Scientist: The target is a DUF4256 domain-containing protein from Micromonosporaceae, possibly one domain of it: MGASSWSRKVPYQADIAAALQQAREEAYQEGDCYRAEPNLRARQMSEQEYAAASVAEMREGFLAAFGEDAGDPDDGLAREEWHAAQIDVVDPDTLLASQPFSGTHSVIDMIGVADRPEGGRVAPLPDDELDRWFGTRRPDVAAVERALGEGLSGFERWHGAYVVGYDGDRPETIYFFGWSGD

The starting design is a 92-residue minibinder: LKKKLEEILDSLMDLAKEIENEEVRQYIRKLANSLRKPYFLTGEDIDKEEIEEYFDPLKRLLKLVKKHTDDKEKKKRISKIIDMMDDFEDEL

A model of the two together, with the target as the first chain:
Amino acid sequence: MGASSWSRKVPYQADIAAALQQAREEAYQEGDCYRAEPNLRARQMSEQEYAAASVAEMREGFLAAFGEDAGDPDDGLAREEWHAAQIDVVDPDTLLASQPFSGTHSVIDMIGVADRPEGGRVAPLPDDELDRWFGTRRPDVAAVERALGEGLSGFERWHGAYVVGYDGDRPETIYFFGWSGD
Amino acid sequence: LKKKLEEILDSLMDLAKEIENEEVRQYIRKLANSLRKPYFLTGEDIDKEEIEEYFDPLKRLLKLVKKHTDDKEKKKRISKIIDMMDDFEDEL
């Protein structure tokens, strides 16, 4: 199971949610994300055909693993996979929706901002972590970039964080970062 | 409630790392990732019927994994995950 860290920066703006959406859009445009190959098989089949074939394959795999009939696996995952395959990917939100089982391993996985750590959202790095990493609540951009290079990674699986990098007293850059747990 | 679900799904992801059969491993991983997105990423309320639709076949699979492993520590981890799932469903 591979876990990978990600980070993305944008110029500072007071509206952190807007900054996050800008970071997501830029990551999408630049390909700074995992993008799965199109599921052409699902596009060539009906939902019912795809679900039936997928369940049959899973059942064969379970039989091989256990040496006994495990019963019919649920077809809900296959149906979700089929629906995801039909999505026309044109922006960060449709890319994320098209990859429900893997996410994008990037800032695109973060759909909003929260005050405290919450799955699927970025939250500000807490004051005690700012003190621990930087010795200040207003680190300059060089310090933030150095910390990211030295292993600053935010919170647990499926969570993101942000830090503002400063030029003197002026906020200059927002850094979004986190890691994928799949 | 969402935090309890996240703990269950995280435990499933950790368990999947120790499963050698590709089909079983991927089923567990896909289910964990699938259940996470509607509730954490969109903020929707947890739907009891949807949870049961996914949890019932998963619990059957986990019981088979438990039955077919000789590792006592893995058996205990699987039992704990099933207990967490049962407790979660009782709170819905």

How does it sit?

Colleague: Every structure and outcome here is predicted, and none is measured. The binder uses three helices. The first faces target Arg157 and Trp158. The second runs from target Met58 and Phe62 past Phe101 to Gly120. The third lays hydrophobic side chains against target Phe62 and Phe66.

Scientist: What does binder Asn33→Ile do in the first round?

Colleague: Asn33, in helix 2, touches target Phe101 and hydrogen-bonds to its backbone. Predicted affinity rises, so this becomes the parent sequence, the base for further substitutions. Ile33 contacts target Phe101, Trp158 and Asp182, suggesting that nonpolar surface beside these aromatic rings outweighs the lost hydrogen bond.

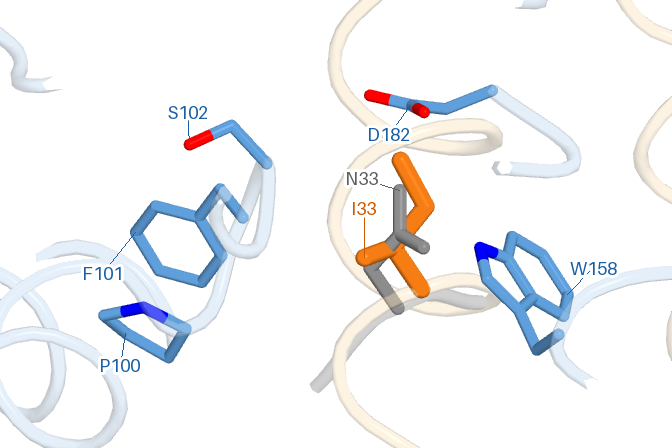
Binder Asn33→Ile, with the old side chain gray, the new one orange, and target residues including Phe101, Trp158 and Asp182 blue. Each close-up shows one of several predicted models, with close polar atoms joined by dashes; the text follows the consensus of the predictions, so the two can differ.

Scientist: And Lys2→Tyr/Tyr27→Leu/Lys37→Leu?

Colleague: Binder Lys2 forms a salt bridge with target Glu118, and Lys37 grazes target Glu80. Tyr27 lies against target Met58, Phe62 and Leu77 and hydrogen-bonds to the Asp74 backbone. Predicted affinity falls sharply, and the parent stays. No reliable pose emerges. Losing the Tyr27 ring is a plausible cause, but the substitutions cannot be separated.

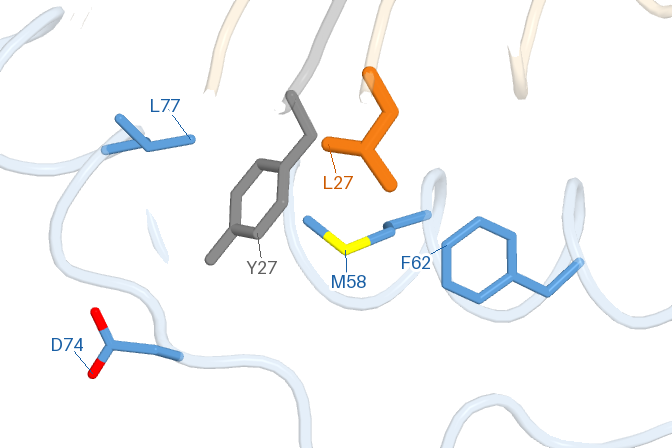
Binder Tyr27→Leu with target Met58, Phe62, Asp74 and Leu77.

Scientist: What about Val24→Glu/Arg29→Tyr/Lys37→Ser, all in helix 2?

Colleague: Val24 rests against target Phe62 and Phe66, Arg29 hydrogen-bonds to the backbone of target Asp182, and Lys37 skims target Glu80. The set is predicted to be strongly deleterious and is dropped. The binder cannot be placed with confidence, perhaps partly because burying glutamate's charge against phenylalanines is costly.

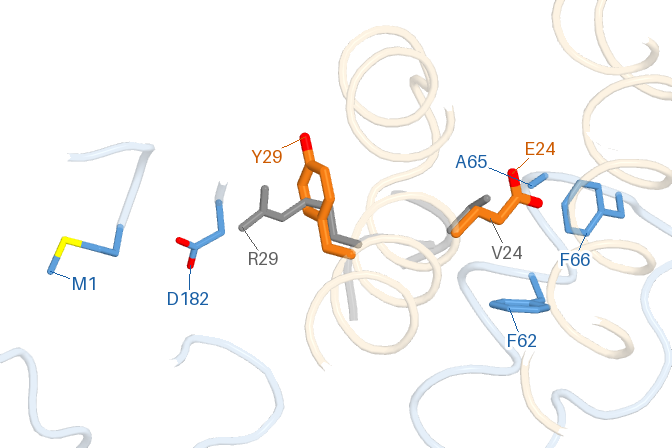
Binder Val24→Glu/Arg29→Tyr, laid onto the parent's pose, with target Phe62, Phe66 and Asp182.

Scientist: How does Lys3→Arg/Glu23→Tyr/Tyr54→Lys fare?

Colleague: Lys3 pairs with target Glu156, Glu23 touches target Gly61 and Phe62, and Tyr54 brushes target Glu80. Predicted affinity is higher, and all three carry forward. Tyr23 spreads across target Glu57, Met58, Gly61 and Phe62, Lys54 forms a salt bridge with target Glu80, and Arg3 has no stable contact. Both the broader packing and the charge pair may contribute.

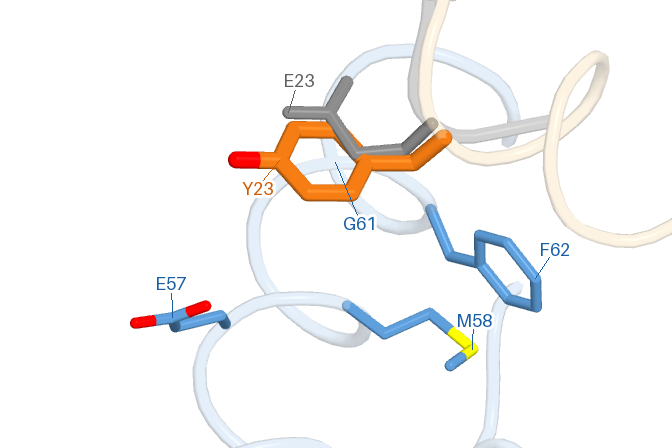
Binder Glu23→Tyr with target Glu57, Met58, Gly61 and Phe62.

Scientist: And Leu41→Val/Glu44→Ile/Lys54→Tyr?

Colleague: Leu41 touches target Leu96, loop residue Glu44 has no lasting partner, and Lys54 holds that bridge from helix 3. Predicted affinity falls, so the parent stands. Val41 still reaches target Leu96, Ile44 stays unengaged, and Tyr54 hydrogen-bonds to target Glu80. Giving up the charge pair may be the cost, which fits the previous round.

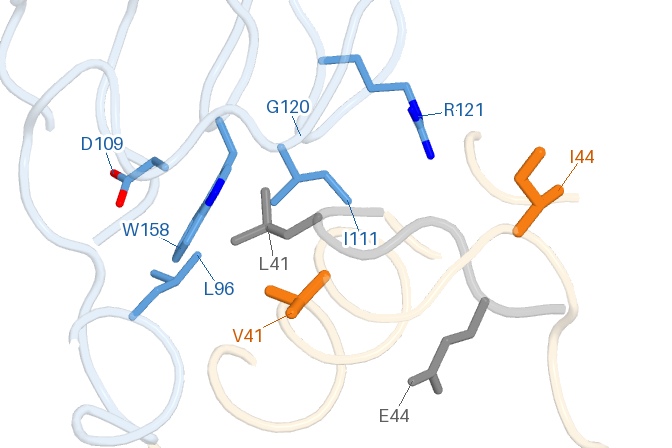
Binder Leu41→Val/Glu44→Ile with target Leu96, Ile111 and Arg121.

Scientist: What comes of Leu31→Asn/Pro57→Leu?

Colleague: Leu31 contacts target Leu77, and Pro57 contacts target Asp74. The pair is predicted to be beneficial and joins the parent sequence. Both keep their partners, while binder Tyr27 gains packing against target Asp74. Proline disrupts helical hydrogen bonding, so replacing it may steady helix 3, though neither substitution is tested alone.

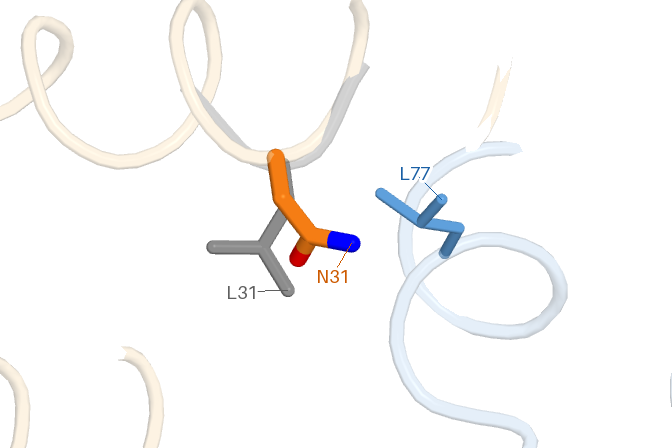
Binder Leu31→Asn with target Leu77.

Scientist: What about Tyr23→Arg/Tyr39→Asp/His68→Ser?

Colleague: Tyr23 covers the target helix around Met58, Tyr39 grazes target Ile111, and His68 touches target Phe66 and hydrogen-bonds to Asp69. Predicted affinity is lower, and none is kept. Arg23 loses target Met58 and Phe62, Asp39 has no steady partner, and Ser68 scarcely reaches target Phe66. Poorer cover of this hydrophobic patch is the likely reason.

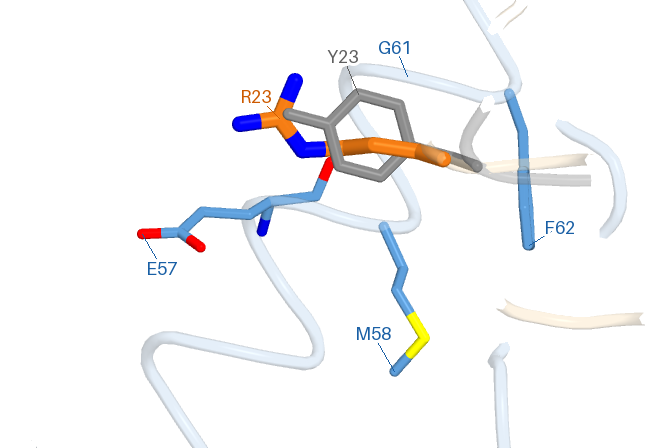
Binder Tyr23→Arg with target Glu57, Met58, Gly61 and Phe62.

Scientist: And Gly43→Ala/Leu64→Gln?

Colleague: Gly43, in a loop, brushes target Arg121, while Leu64, in helix 3, leans on target Phe66 and Asp69. Predicted affinity falls, leaving the parent in place. Ala43 makes no stable contact, Gln64 touches target Phe66 and Ala70, and binder His68 loses its hydrogen bond to target Asp69. A polar amide probably suits the ring less well, although the loop may also need glycine's flexibility.

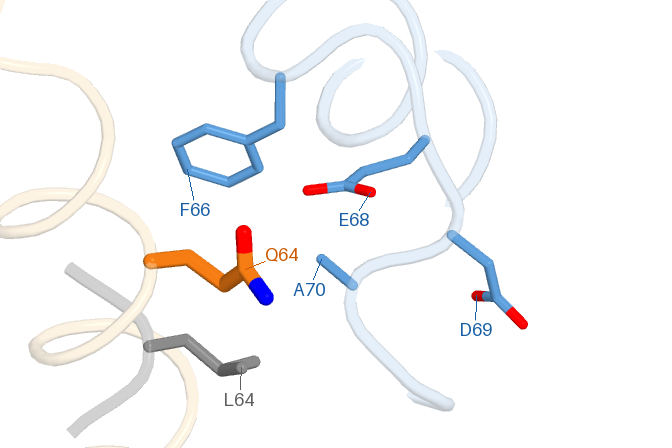
Binder Leu64→Gln with target Phe66, Glu68, Asp69 and Ala70.

Scientist: What does Val65→Thr do by itself?

Colleague: Val65 also rests on target Phe66. The substitution is predicted to be neutral and is not adopted. Thr65 only skims the ring, so this contact seems to matter little.

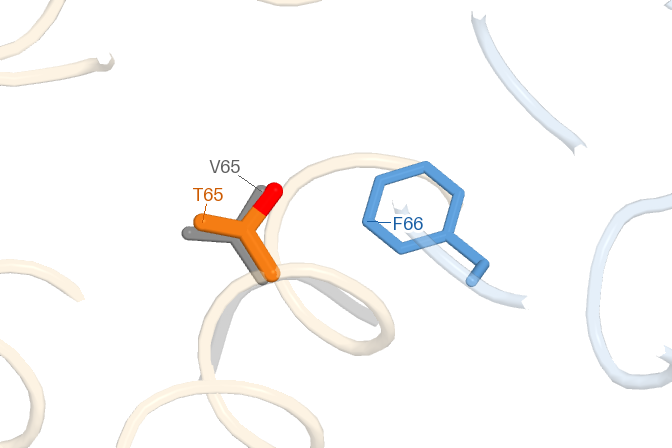
Binder Val65→Thr with target Phe66.

Scientist: And Thr42→Tyr?

Colleague: Thr42, at the end of helix 2, just reaches target Ile111. Predicted affinity is essentially unchanged, and the parent remains. Tyr42 makes fuller contact with that isoleucine, apparently too little to count alone.

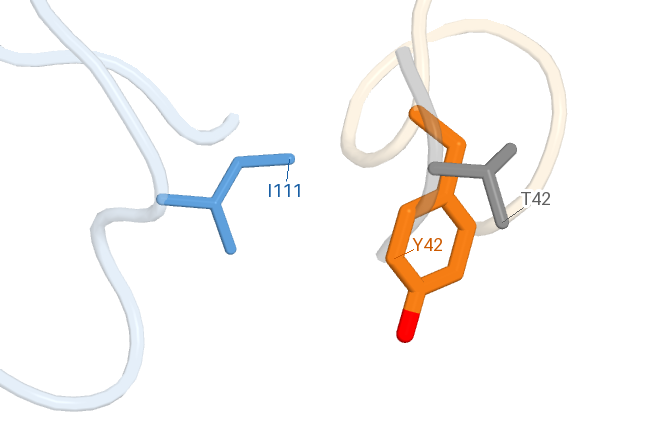
Binder Thr42→Tyr with target Ile111.

Scientist: How about Lys30→Asn?

Colleague: Lys30 lies against target Leu77 and Phe101 and forms a salt bridge with Glu81. The change is predicted to be deleterious, so the parent stays. Asn30 keeps both packing partners, but the bridge disappears, the pose shifts, and binder Tyr27 loses target Asp74. Those losses may explain the fall.

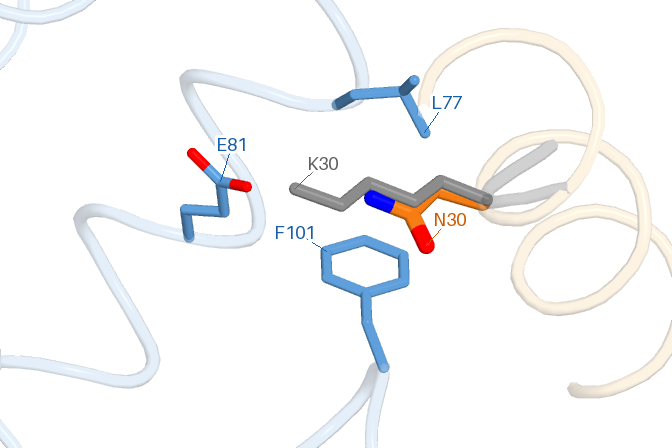
Binder Lys30→Asn with target Leu77, Glu81 and Phe101.

Scientist: What happens with Lys30→Asn/Phe40→Ile/Thr42→Tyr?

Colleague: Lys30 and Thr42 sit as just described, and Phe40 contacts target Gly119 and Trp158. Predicted affinity rises, giving a new parent sequence. Asn30 again lacks the bridge, Ile40 touches only target Gly119, and Tyr42 meets target Ile111. This time binder Tyr27 keeps target Asp74, and binder Lys37 gains hydrogen bonds to the target backbone at Leu96 and Gln99. The smaller Ile40 may let helix 2 settle differently, but it is never tested alone, so the credit belongs to the combination.

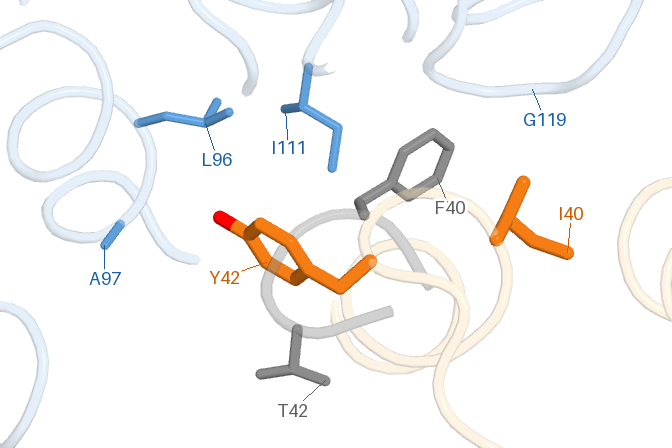
Binder Phe40→Ile/Thr42→Tyr, with the old binder laid onto the new pose, beside target Leu96, Ile111 and Gly119.

Scientist: And Tyr27→Gly?

Colleague: Tyr27 nestles among target Met58, Phe62, Asp74 and Leu77, hydrogen-bonding to Asp74. Predicted affinity is far lower, and tyrosine stays. Gly27 holds no lasting contact. Removing the side chain probably leaves a hydrophobic hollow unfilled, and glycine may also weaken the helix.

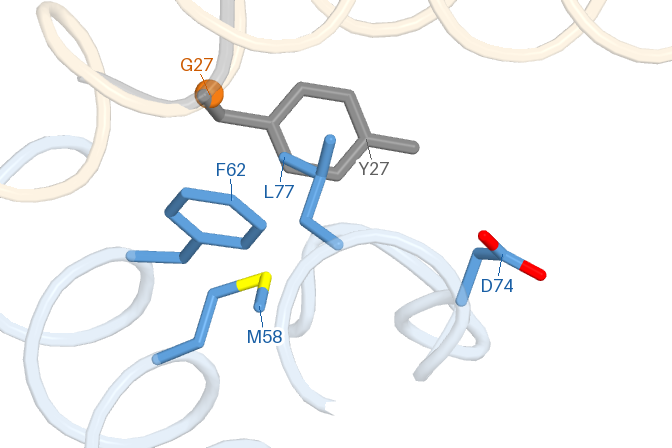
Binder Tyr27→Gly with target Met58, Phe62, Asp74 and Leu77.

Scientist: What about Asp14→Glu?

Colleague: Asp14, in helix 1, forms a salt bridge with target Arg157. Predicted affinity holds about level, so the parent is retained. Glu14 makes the same bridge, suggesting that either side-chain length will do.

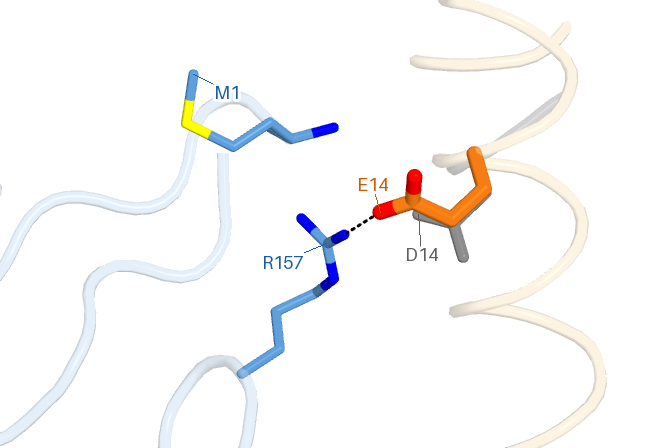
Binder Asp14→Glu with target Met1 and Arg157.

Scientist: And Tyr23→Asp/Leu41→Val/Tyr42→Leu?

Colleague: Tyr23 spans target Glu57, Met58, Gly61 and Phe62. Leu41 now contacts target Leu96, Ile111, Gly120 and Trp158, with a backbone hydrogen bond to Arg121, and Tyr42 rests on target Ile111. Predicted affinity falls, and the set is discarded. Asp23 keeps only target Gly61, Val41 keeps only target Ile111 and Gly120, and Leu42 hardly reaches its partner. Thinner packing at both ends of helix 2 is the likely cause.

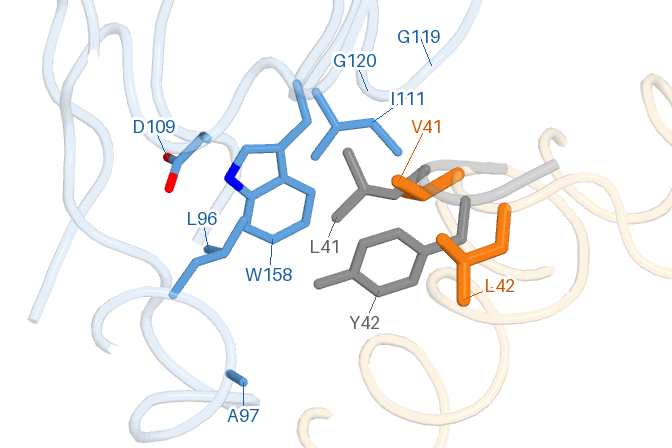
Binder Leu41→Val/Tyr42→Leu with target Leu96, Ile111, Gly120 and Trp158.

Scientist: Which design is best overall?

Colleague: The parent sequence from round twelve, with predicted affinity far higher than at the start: LKRKLEEILDSLMDLAKEIENEYVRQYIRNNAISLRKPYILYGEDIDKEEIEEKFDLLKRLLKLVKKHTDDKEKKKRISKIIDMMDDFEDEL

It carries Lys3→Arg/Glu23→Tyr/Lys30→Asn/Leu31→Asn/Asn33→Ile/Phe40→Ile/Thr42→Tyr/Tyr54→Lys/Pro57→Leu, and its interface is modelled with confidence.

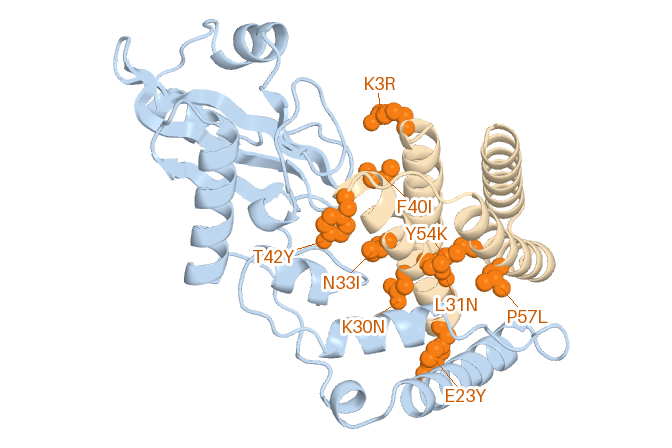
The final complex, with the target pale blue, the binder pale orange, and side chains that differ from the start as orange spheres.

Scientist: So what does this target want from a binder?

Colleague: The predictions favor covering target Met58, Phe62, Phe66 and Leu77 with aromatic and aliphatic side chains. Binder Tyr27 has the clearest support, while the case for Tyr23, Val24, Leu64 and His68 rests on combined substitutions. They also favor hydrophobic Ile33 beside target Phe101 and, less certainly, Leu41 near target Leu96 and Ile111.

Around that core, either acid at binder position 14 suits target Arg157. Lysine appears preferable to tyrosine at binder position 54, though its bridge is absent from the final model. The predictions argue against shrinking the binder's tyrosines at 23 and 27 or putting charge against the target's Phe62 and Phe66. Binder Lys30 is best not replaced in isolation, since asparagine there is favored only alongside Ile40 and Tyr42.